# A nanobody against the strands and loops of a bacterial toxin

A phenylalanine lay on one strand of the target, a toxin from Alphaproteobacteria, amid a hydrophobic patch bordered by arginines and lysines. The binder was a 126-residue nanobody. The structures and binding outcomes described here were all predicted by computation, and none was measured.

Target sequence: MATDRGYRLSPAADRDLADIWRYTARRWSVEQAESYQDDLAAAFEGLASGRKMGRPVEIRRKGYLKYAVGTHLIFFREAETEIIVVRVLHGKQDPQRHL

Starting nanobody: QVQLVESGGALVQPGGSLRLSCAASGFTGFIYYARWYRQAPGKEREWVAAIDWIDGDTTYEDSVKGRFTISRDDARNTVYLQMNSLKPEDTAVYYCAADRIVYSPSTGDYIDEEHWGQGTQVTVSS

A model of the two together, with the target as the first chain:
């Protein structure tokens, strides 16, 4: 059952999205960057509504979840009326990449 | 190499102020919780302040409430401790600790790590 929750992005997540857009646009195209941003936004909406389910991140301070979209992981946590998107990080970090 | 580096410790007079910084570098991931501790000569390390990195909620040990403020700068991966109205009993080595979700090449996944800095000396005397 979907919930009536929204989402918000942390400042760091906003920067992550901007970096992903610039990287994708440079590497492939503006059209692909916009399409990927739409995929990420749809995931945020799905996670907020409960249509998409995150998996717990095993940490000492419970409550963090992750969800994969393309080559990235969305890290987020739940609050009473919203989810908070904490970061959007590459699922496999390459030392030669700036993301 | 993941590193936490404290700075800003100094000798100050009673009533003075200092701002400590703790910068994290050399990792892939993010800080989700940060803390300051201190250890005076001959005493056990004691907790001073903590901040939830995401929502900014702060907590303080009673003896520093109203005098110390913990904060963070997410863009720089840095936690701060603003120390005002310093007293001789605040003399200690101050340590920062960060709880982080970091990428582990050996596991191919993000894991939870606690990391401590090496400390910075604060001395309050006339």
């Amino acid at each position: 059952m979907a919930t009536d929750r929204g989402y918000r992005l942390s400042p760091a997540a906003d920067r992550d999205l901007a970096d992903i857009w610039r990287y994708t646009a440079r590497r492939w195209s503006v059209e692909q960057a916009e399409s990927y941003q739409d995929d990420l936004a749809a995931a945020f909406e799905g996670l907020a509504s409960g249509r998409k389910m995150g998996r717990p991140v095993e940490i000492r301070r419970k409550g963090y979840l992750k969800y994969a979209v393309g080559t990235h992981l969305i890290f987020f946590r739940e609050a009473e009326t919203e989810i908070i998107v904490v970061r959007v990080l590459h699922g496999k970090q390459d030392p030669q990449r700036h993301l | 190499q993941v590193q936490l580096v404290e700075s800003g410790g100094a000798l100050v007079q009673p009533g003075g102020s200092l701002r400590l910084s703790c910068a994290a570098s050399g990792f892939t991931g993010f800080i989700y919780y940060a803390r300051w501790y201190r250890q005076a000569p001959g005493k056990e390390r004691e907790w001073v302040a903590a901040i939830d990195w995401i929502d900014g909620d702060t907590t303080y040990e009673d003896s520093v409430k109203g005098r110390f403020t913990i904060s963070r700068d997410d863009a720089r991966n840095t936690v701060y401790l603003q120390m005002n109205s310093l007293k001789p009993e605040d003399t200690a080595v101050y340590y920062c600790a960060a709880d982080r979700i970091v990428y582990s090449p050996s596991t191919g996944d993000y894991i939870d790590e606690e990391h401590w800095g090496q400390g910075t000396q604060v001395t309050v005397s006339s």

Numbering runs sequentially along each chain and follows no antibody scheme. In the starting model, the nanobody's Phe30, Ile101 and Tyr110 gathered around that phenylalanine, Phe75, while its acidic side chains paired with the basic border. Each mutant was made from the best design so far, called the working design.

## Around the target's Ile59 to Arg61 loop

The first mutant combined Y32I in CDR1 with D112P in CDR3. Tyr32 had rested against the target's Ile59, Arg61 and Tyr64, while Asp112 touched Ile59 and held Arg60 by a salt bridge and a hydrogen bond to its backbone. Relative to the working design, the pair was predicted to be neutral for binding and was set aside. Ile32 kept Ile59 and Tyr64, and Pro112 lay along target Val57, Glu58 and Ile59, perhaps trading polar bonds for packing.

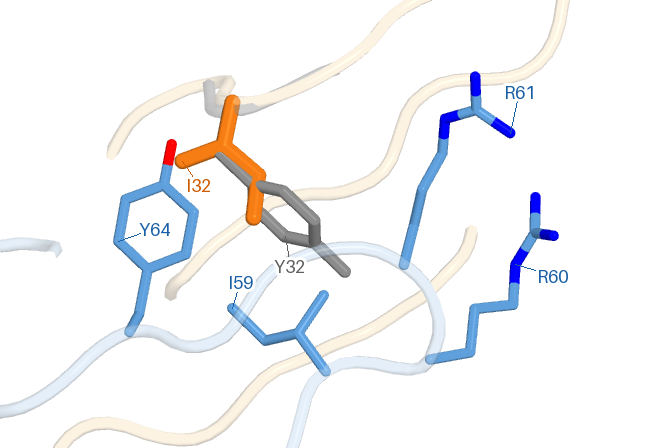
Y32I beside target Ile59, Arg60, Arg61 and Tyr64, with the old side chain gray, the new one orange and target residues blue. The close-ups each come from a single predicted structure, whose polar contacts are dashed; only those that persist from model to model count as bonds in the text.

Y32I was next tried with R100G, at a CDR3 arginine that had no lasting target contact. Binding held steady in the model. Ile32 touched only target Tyr64 and Gly100 found no partner, suggesting that neither large side chain was essential.

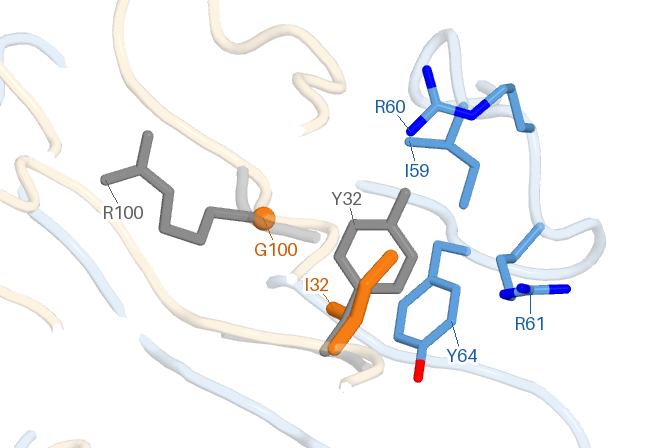
Y32I and R100G, with target Ile59, Arg60, Arg61 and Tyr64.

Y33I replaced a CDR1 tyrosine that leaned on target Arg61, and it seemed binding-neutral in the prediction. Ile33 only grazed the arginine, but the binder's Asp52 picked up a salt bridge to it, which may have compensated.

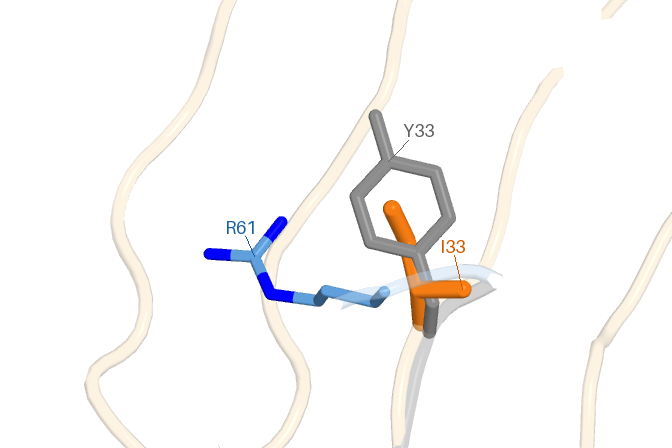
Y33I beside target Arg61.

G29L, at a CDR1 glycine that brushed target Arg87 and Leu89, came with D112T, which removed a carboxylate paired with target Arg60. Together they appeared to hurt predicted binding. The mutant could not be placed reliably on the toxin, so no contacts explained the loss, and neither mutation could be singled out.

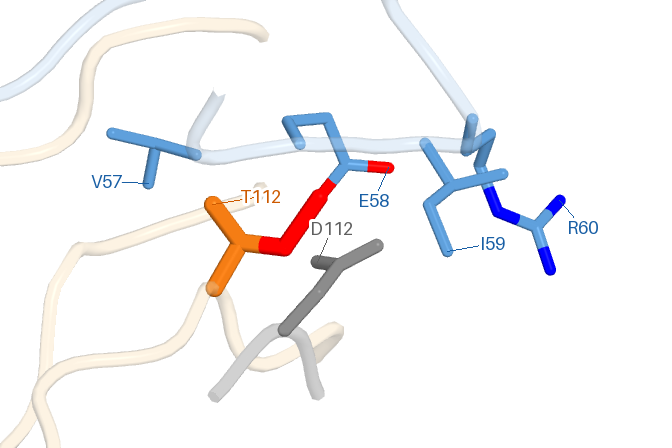
D112T with target Val57, Glu58, Ile59 and Arg60.

Y32F took the hydroxyl from the ring lying against target Ile59, Arg61 and Tyr64, and D99E lengthened a CDR3 acid paired with target Arg60. The combination was notable for leaving computed binding unmoved. Phe32 kept Arg61 and Tyr64, Glu99 switched to Arg61, and the binder's Glu114 lost its bridge to Arg60. This basic loop apparently accepted more than one arrangement of acids.

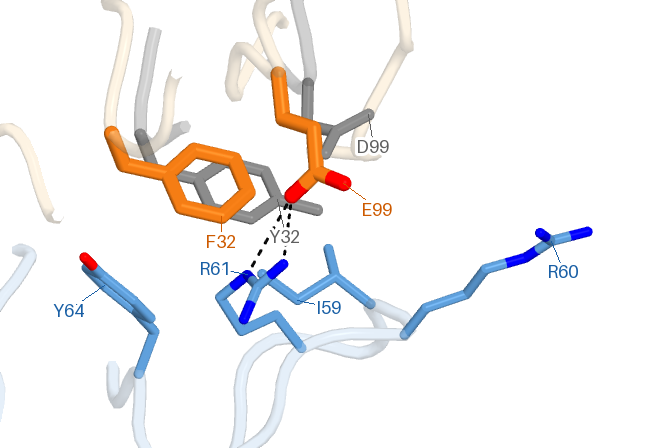
Y32F and D99E with target Ile59, Arg60, Arg61 and Tyr64.

## CDR3 across the patch and its flanking loops

A mutant carrying Y103D and E113D was built from the working design, in which Tyr103 lay against target Lys92 and Gln93 and Glu113 scarcely reached Arg60. It was predicted to be the weaker binder. No dependable pose emerged; replacing an aromatic packing surface with a charge was a plausible but unproven cause.

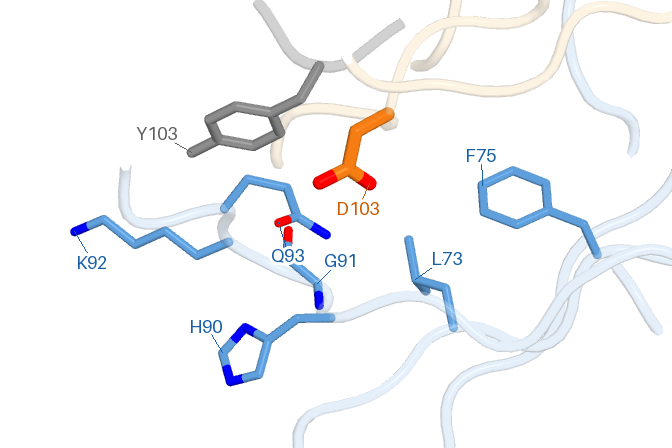
Y103D laid onto the earlier design's pose, with target Leu73, Phe75, His90, Gly91, Lys92 and Gln93.

E114D shortened another acid bridged to target Arg60. The model rated it as likely neutral, so the starting sequence remained the working design. Asp114 preserved both packing and salt bridge, suggesting that either length would serve.

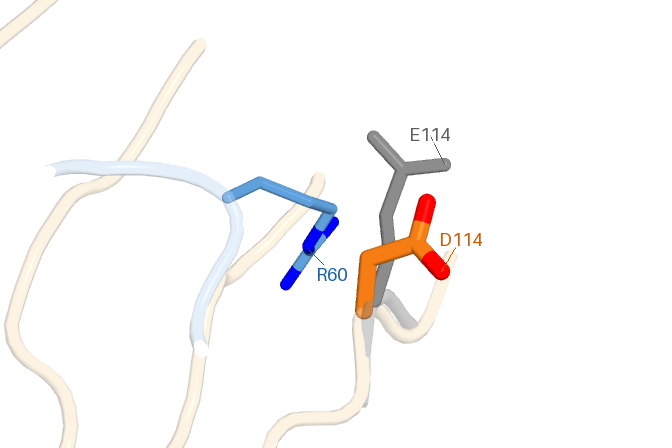
E114D beside target Arg60.

Y32I, at the tyrosine by target Ile59, Arg61 and Tyr64, was then paired with Y110L. Tyr110 had covered target Leu73, Phe75 and Leu89 and hydrogen-bonded to Gln93 and the His90 backbone. Predicted binding rose sharply, and both mutations entered the working design. Leu110 kept the hydrophobic contacts without the hydrogen bonds, and Ile32 touched Tyr64. A compact aliphatic side chain may have fitted the patch better. The earlier neutral pairs containing Y32I pointed toward position 110, but neither mutation was tested alone.

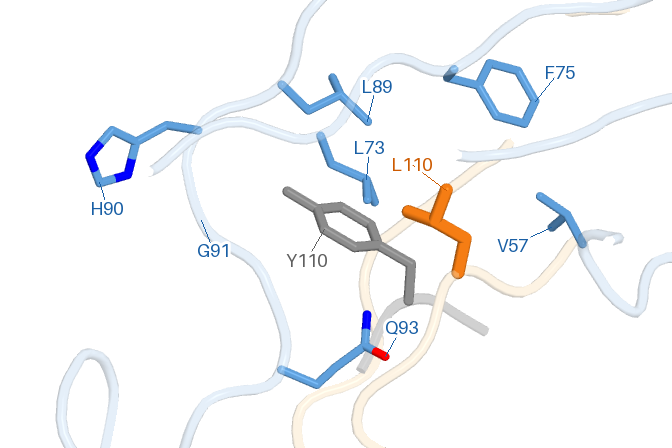
Y110L among target Val57, Leu73, Phe75, Leu89, His90, Gly91 and Gln93.

D112P was now made alone, at the aspartate that contacted target Ile59 and Arg60 and bonded to the latter's backbone. It seemed to hurt modelled binding and was dropped. Pro112 retained only Ile59. Proline has no side-chain group for that hydrogen bond, and here it lacked the Val57 and Glu58 packing that may have cushioned the first mutant.

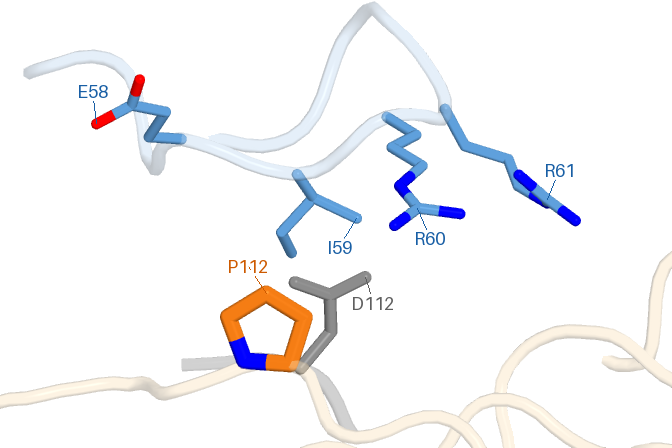
D112P with target Glu58, Ile59, Arg60 and Arg61.

## The binder's periphery and the Phe75 patch

D57S changed a CDR2 aspartate with no persistent target contact. The prediction indicated that it helped binding, and it was carried forward. Ser57 had no steady partner either. Elsewhere, binder Ile54 gained target Ile84 and binder Tyr103 gained Leu73 and Leu89, while binder Asp109 and Leu110 released Lys66 and Leu89, respectively. The same shifts had accompanied the unfavorable D112P, so they did not explain the gain.

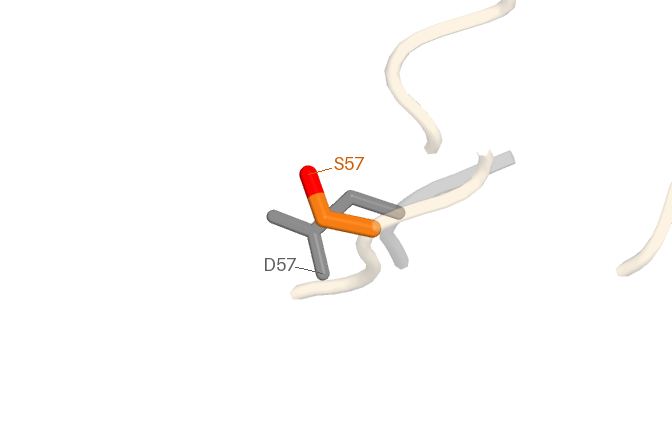
D57S, with no target residue close enough to be drawn.

T28I, at a CDR1 threonine by then without a stable contact, was combined with L110I, at the leucine now resting on target Val57 and Phe75. Their interest lay in how little predicted binding moved, and neither was kept. Ile28 stayed unengaged, while Ile110 added target Lys66 and Leu73 and the binder's Gly108 lost its backbone hydrogen bond to Lys66. The patch seemed to tolerate either isomer.

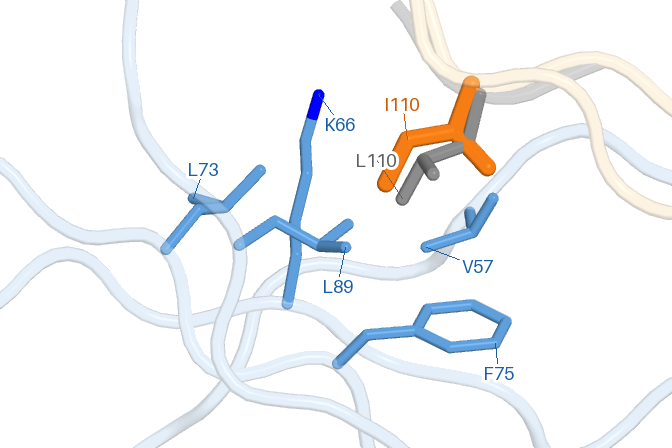
L110I with target Val57, Lys66, Leu73, Phe75 and Leu89.

The next mutant carried L110W at that same leucine, plus I111E at a neighbor that skimmed target Ile59. It was by far the weaker binder in the model. The pose shifted: Trp110 lay on target Leu73, Phe75 and Leu89, Glu111 hardly reached Val57, and binder Ile101 left Ile59 for Val57 and Tyr64. The indole's bulk, a charge beside hydrophobic residues, or both could have been responsible.

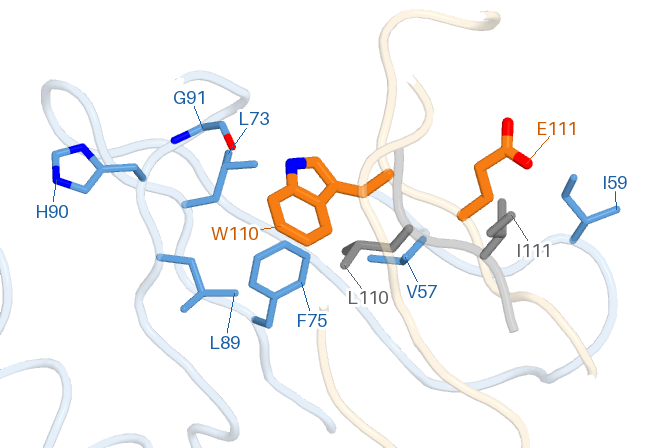
L110W and I111E with target Val57, Ile59, Leu73, Phe75, Leu89, His90 and Gly91.

## CDR1 and CDR2 against target Arg61 and Arg77

Y33D put an acid in place of the ring lying against target Arg61. Relative to the working design, it was predicted to be detrimental. Asp33 did form a salt bridge with Arg61, but binder Ile54 lost target Ile84 and binder Gly108 lost its bond to Lys66. Since isoleucine had been tolerated here, nonpolar surface may have been worth more than an ion pair, which carries a desolvation cost.

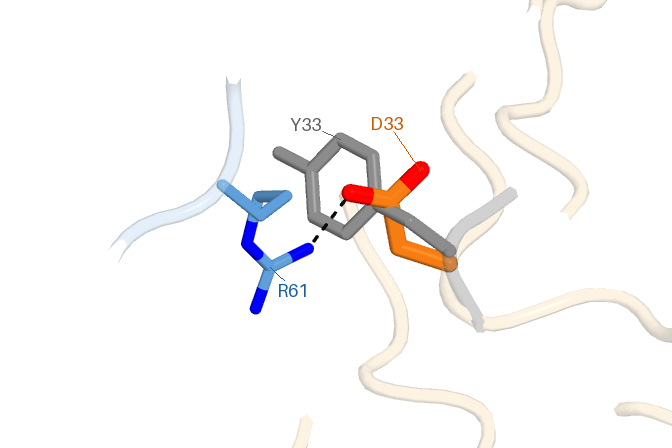
Y33D beside target Arg61.

D55Y was tried at a CDR2 aspartate that formed a salt bridge with target Arg77. Computed binding dropped steeply. Tyr55 settled against Arg77 and Ile84, but this packing apparently could not replace the charge pairing.

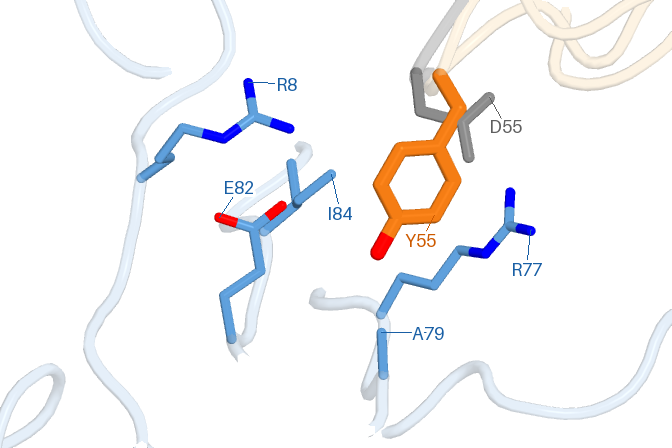
D55Y with target Arg8, Arg77, Ala79, Glu82 and Ile84.

Y33I, at the tyrosine on target Arg61, was joined by I54L, at the isoleucine touching target Arg77, Ile84 and Val86. The pair seemed to hurt predicted binding badly. Both new side chains kept those partners, yet binder Tyr103 lost target Leu73, Leu89 and its hydrogen bond to the His90 backbone. Y33I alone had been neutral, which cast suspicion on the altered branching at position 54, although that test had used the starting sequence.

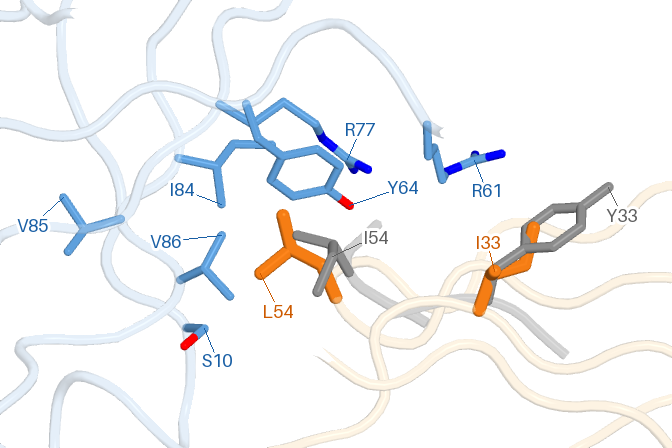
I54L and Y33I with target Ser10, Arg61, Tyr64, Arg77, Ile84, Val85 and Val86.

D52W replaced the other CDR2 aspartate paired with target Arg77. The prediction marked it as very damaging to binding, and gave no trustworthy pose. Loss of the salt bridge and crowding by the indole were both plausible, with no contacts to decide between them.

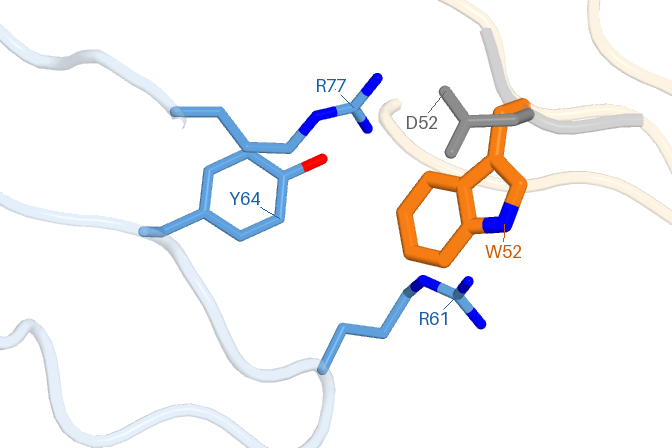
D52W laid onto the earlier design's pose, with target Arg61, Tyr64 and Arg77.

## The whole interface

The best design carried Y32I, D57S and Y110L. It was predicted to bind far better than the start, with moderate confidence in its modelled interface.

Final nanobody: QVQLVESGGALVQPGGSLRLSCAASGFTGFIIYARWYRQAPGKEREWVAAIDWIDGSTTYEDSVKGRFTISRDDARNTVYLQMNSLKPEDTAVYYCAADRIVYSPSTGDLIDEEHWGQGTQVTVSS

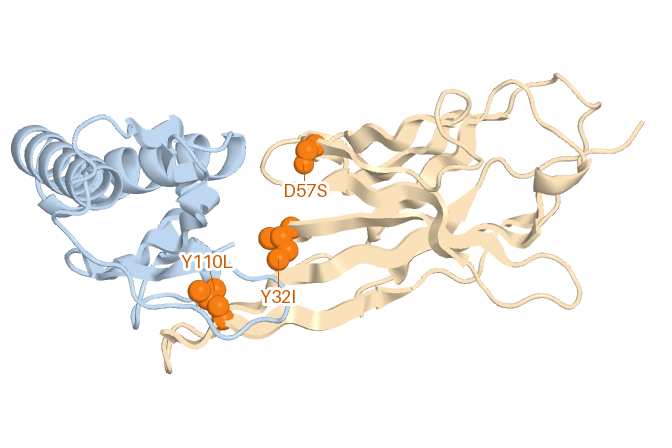
The final complex, with the target pale blue, the binder pale orange and the side chains changed by Y32I, D57S and Y110L as orange spheres.

The predictions favored a hydrophobic center with acidic flanks. Binder Phe30, Ile101 and a leucine or isoleucine at 110 covered target Phe75, with Ile32 on target Tyr64 and Tyr103 on target Leu73, Leu89 and His90. Target Arg77 was best served by aspartates at binder positions 52 and 55, with isoleucine at 54. Binder Asp112 held target Arg60, Tyr33 lay on Arg61, and the untested framework Asp74 paired with Arg15. Serine was preferred to aspartate at binder position 57, for no evident structural reason.

The predictions disfavored aromatics in place of the acids facing Arg77, an acid at binder position 33 and, once Ile32 and Leu110 were present, proline at 112. Leucine at 54, aspartate at 103, tryptophan at 110 and glutamate at 111 also looked best avoided, though each was seen only alongside another mutation.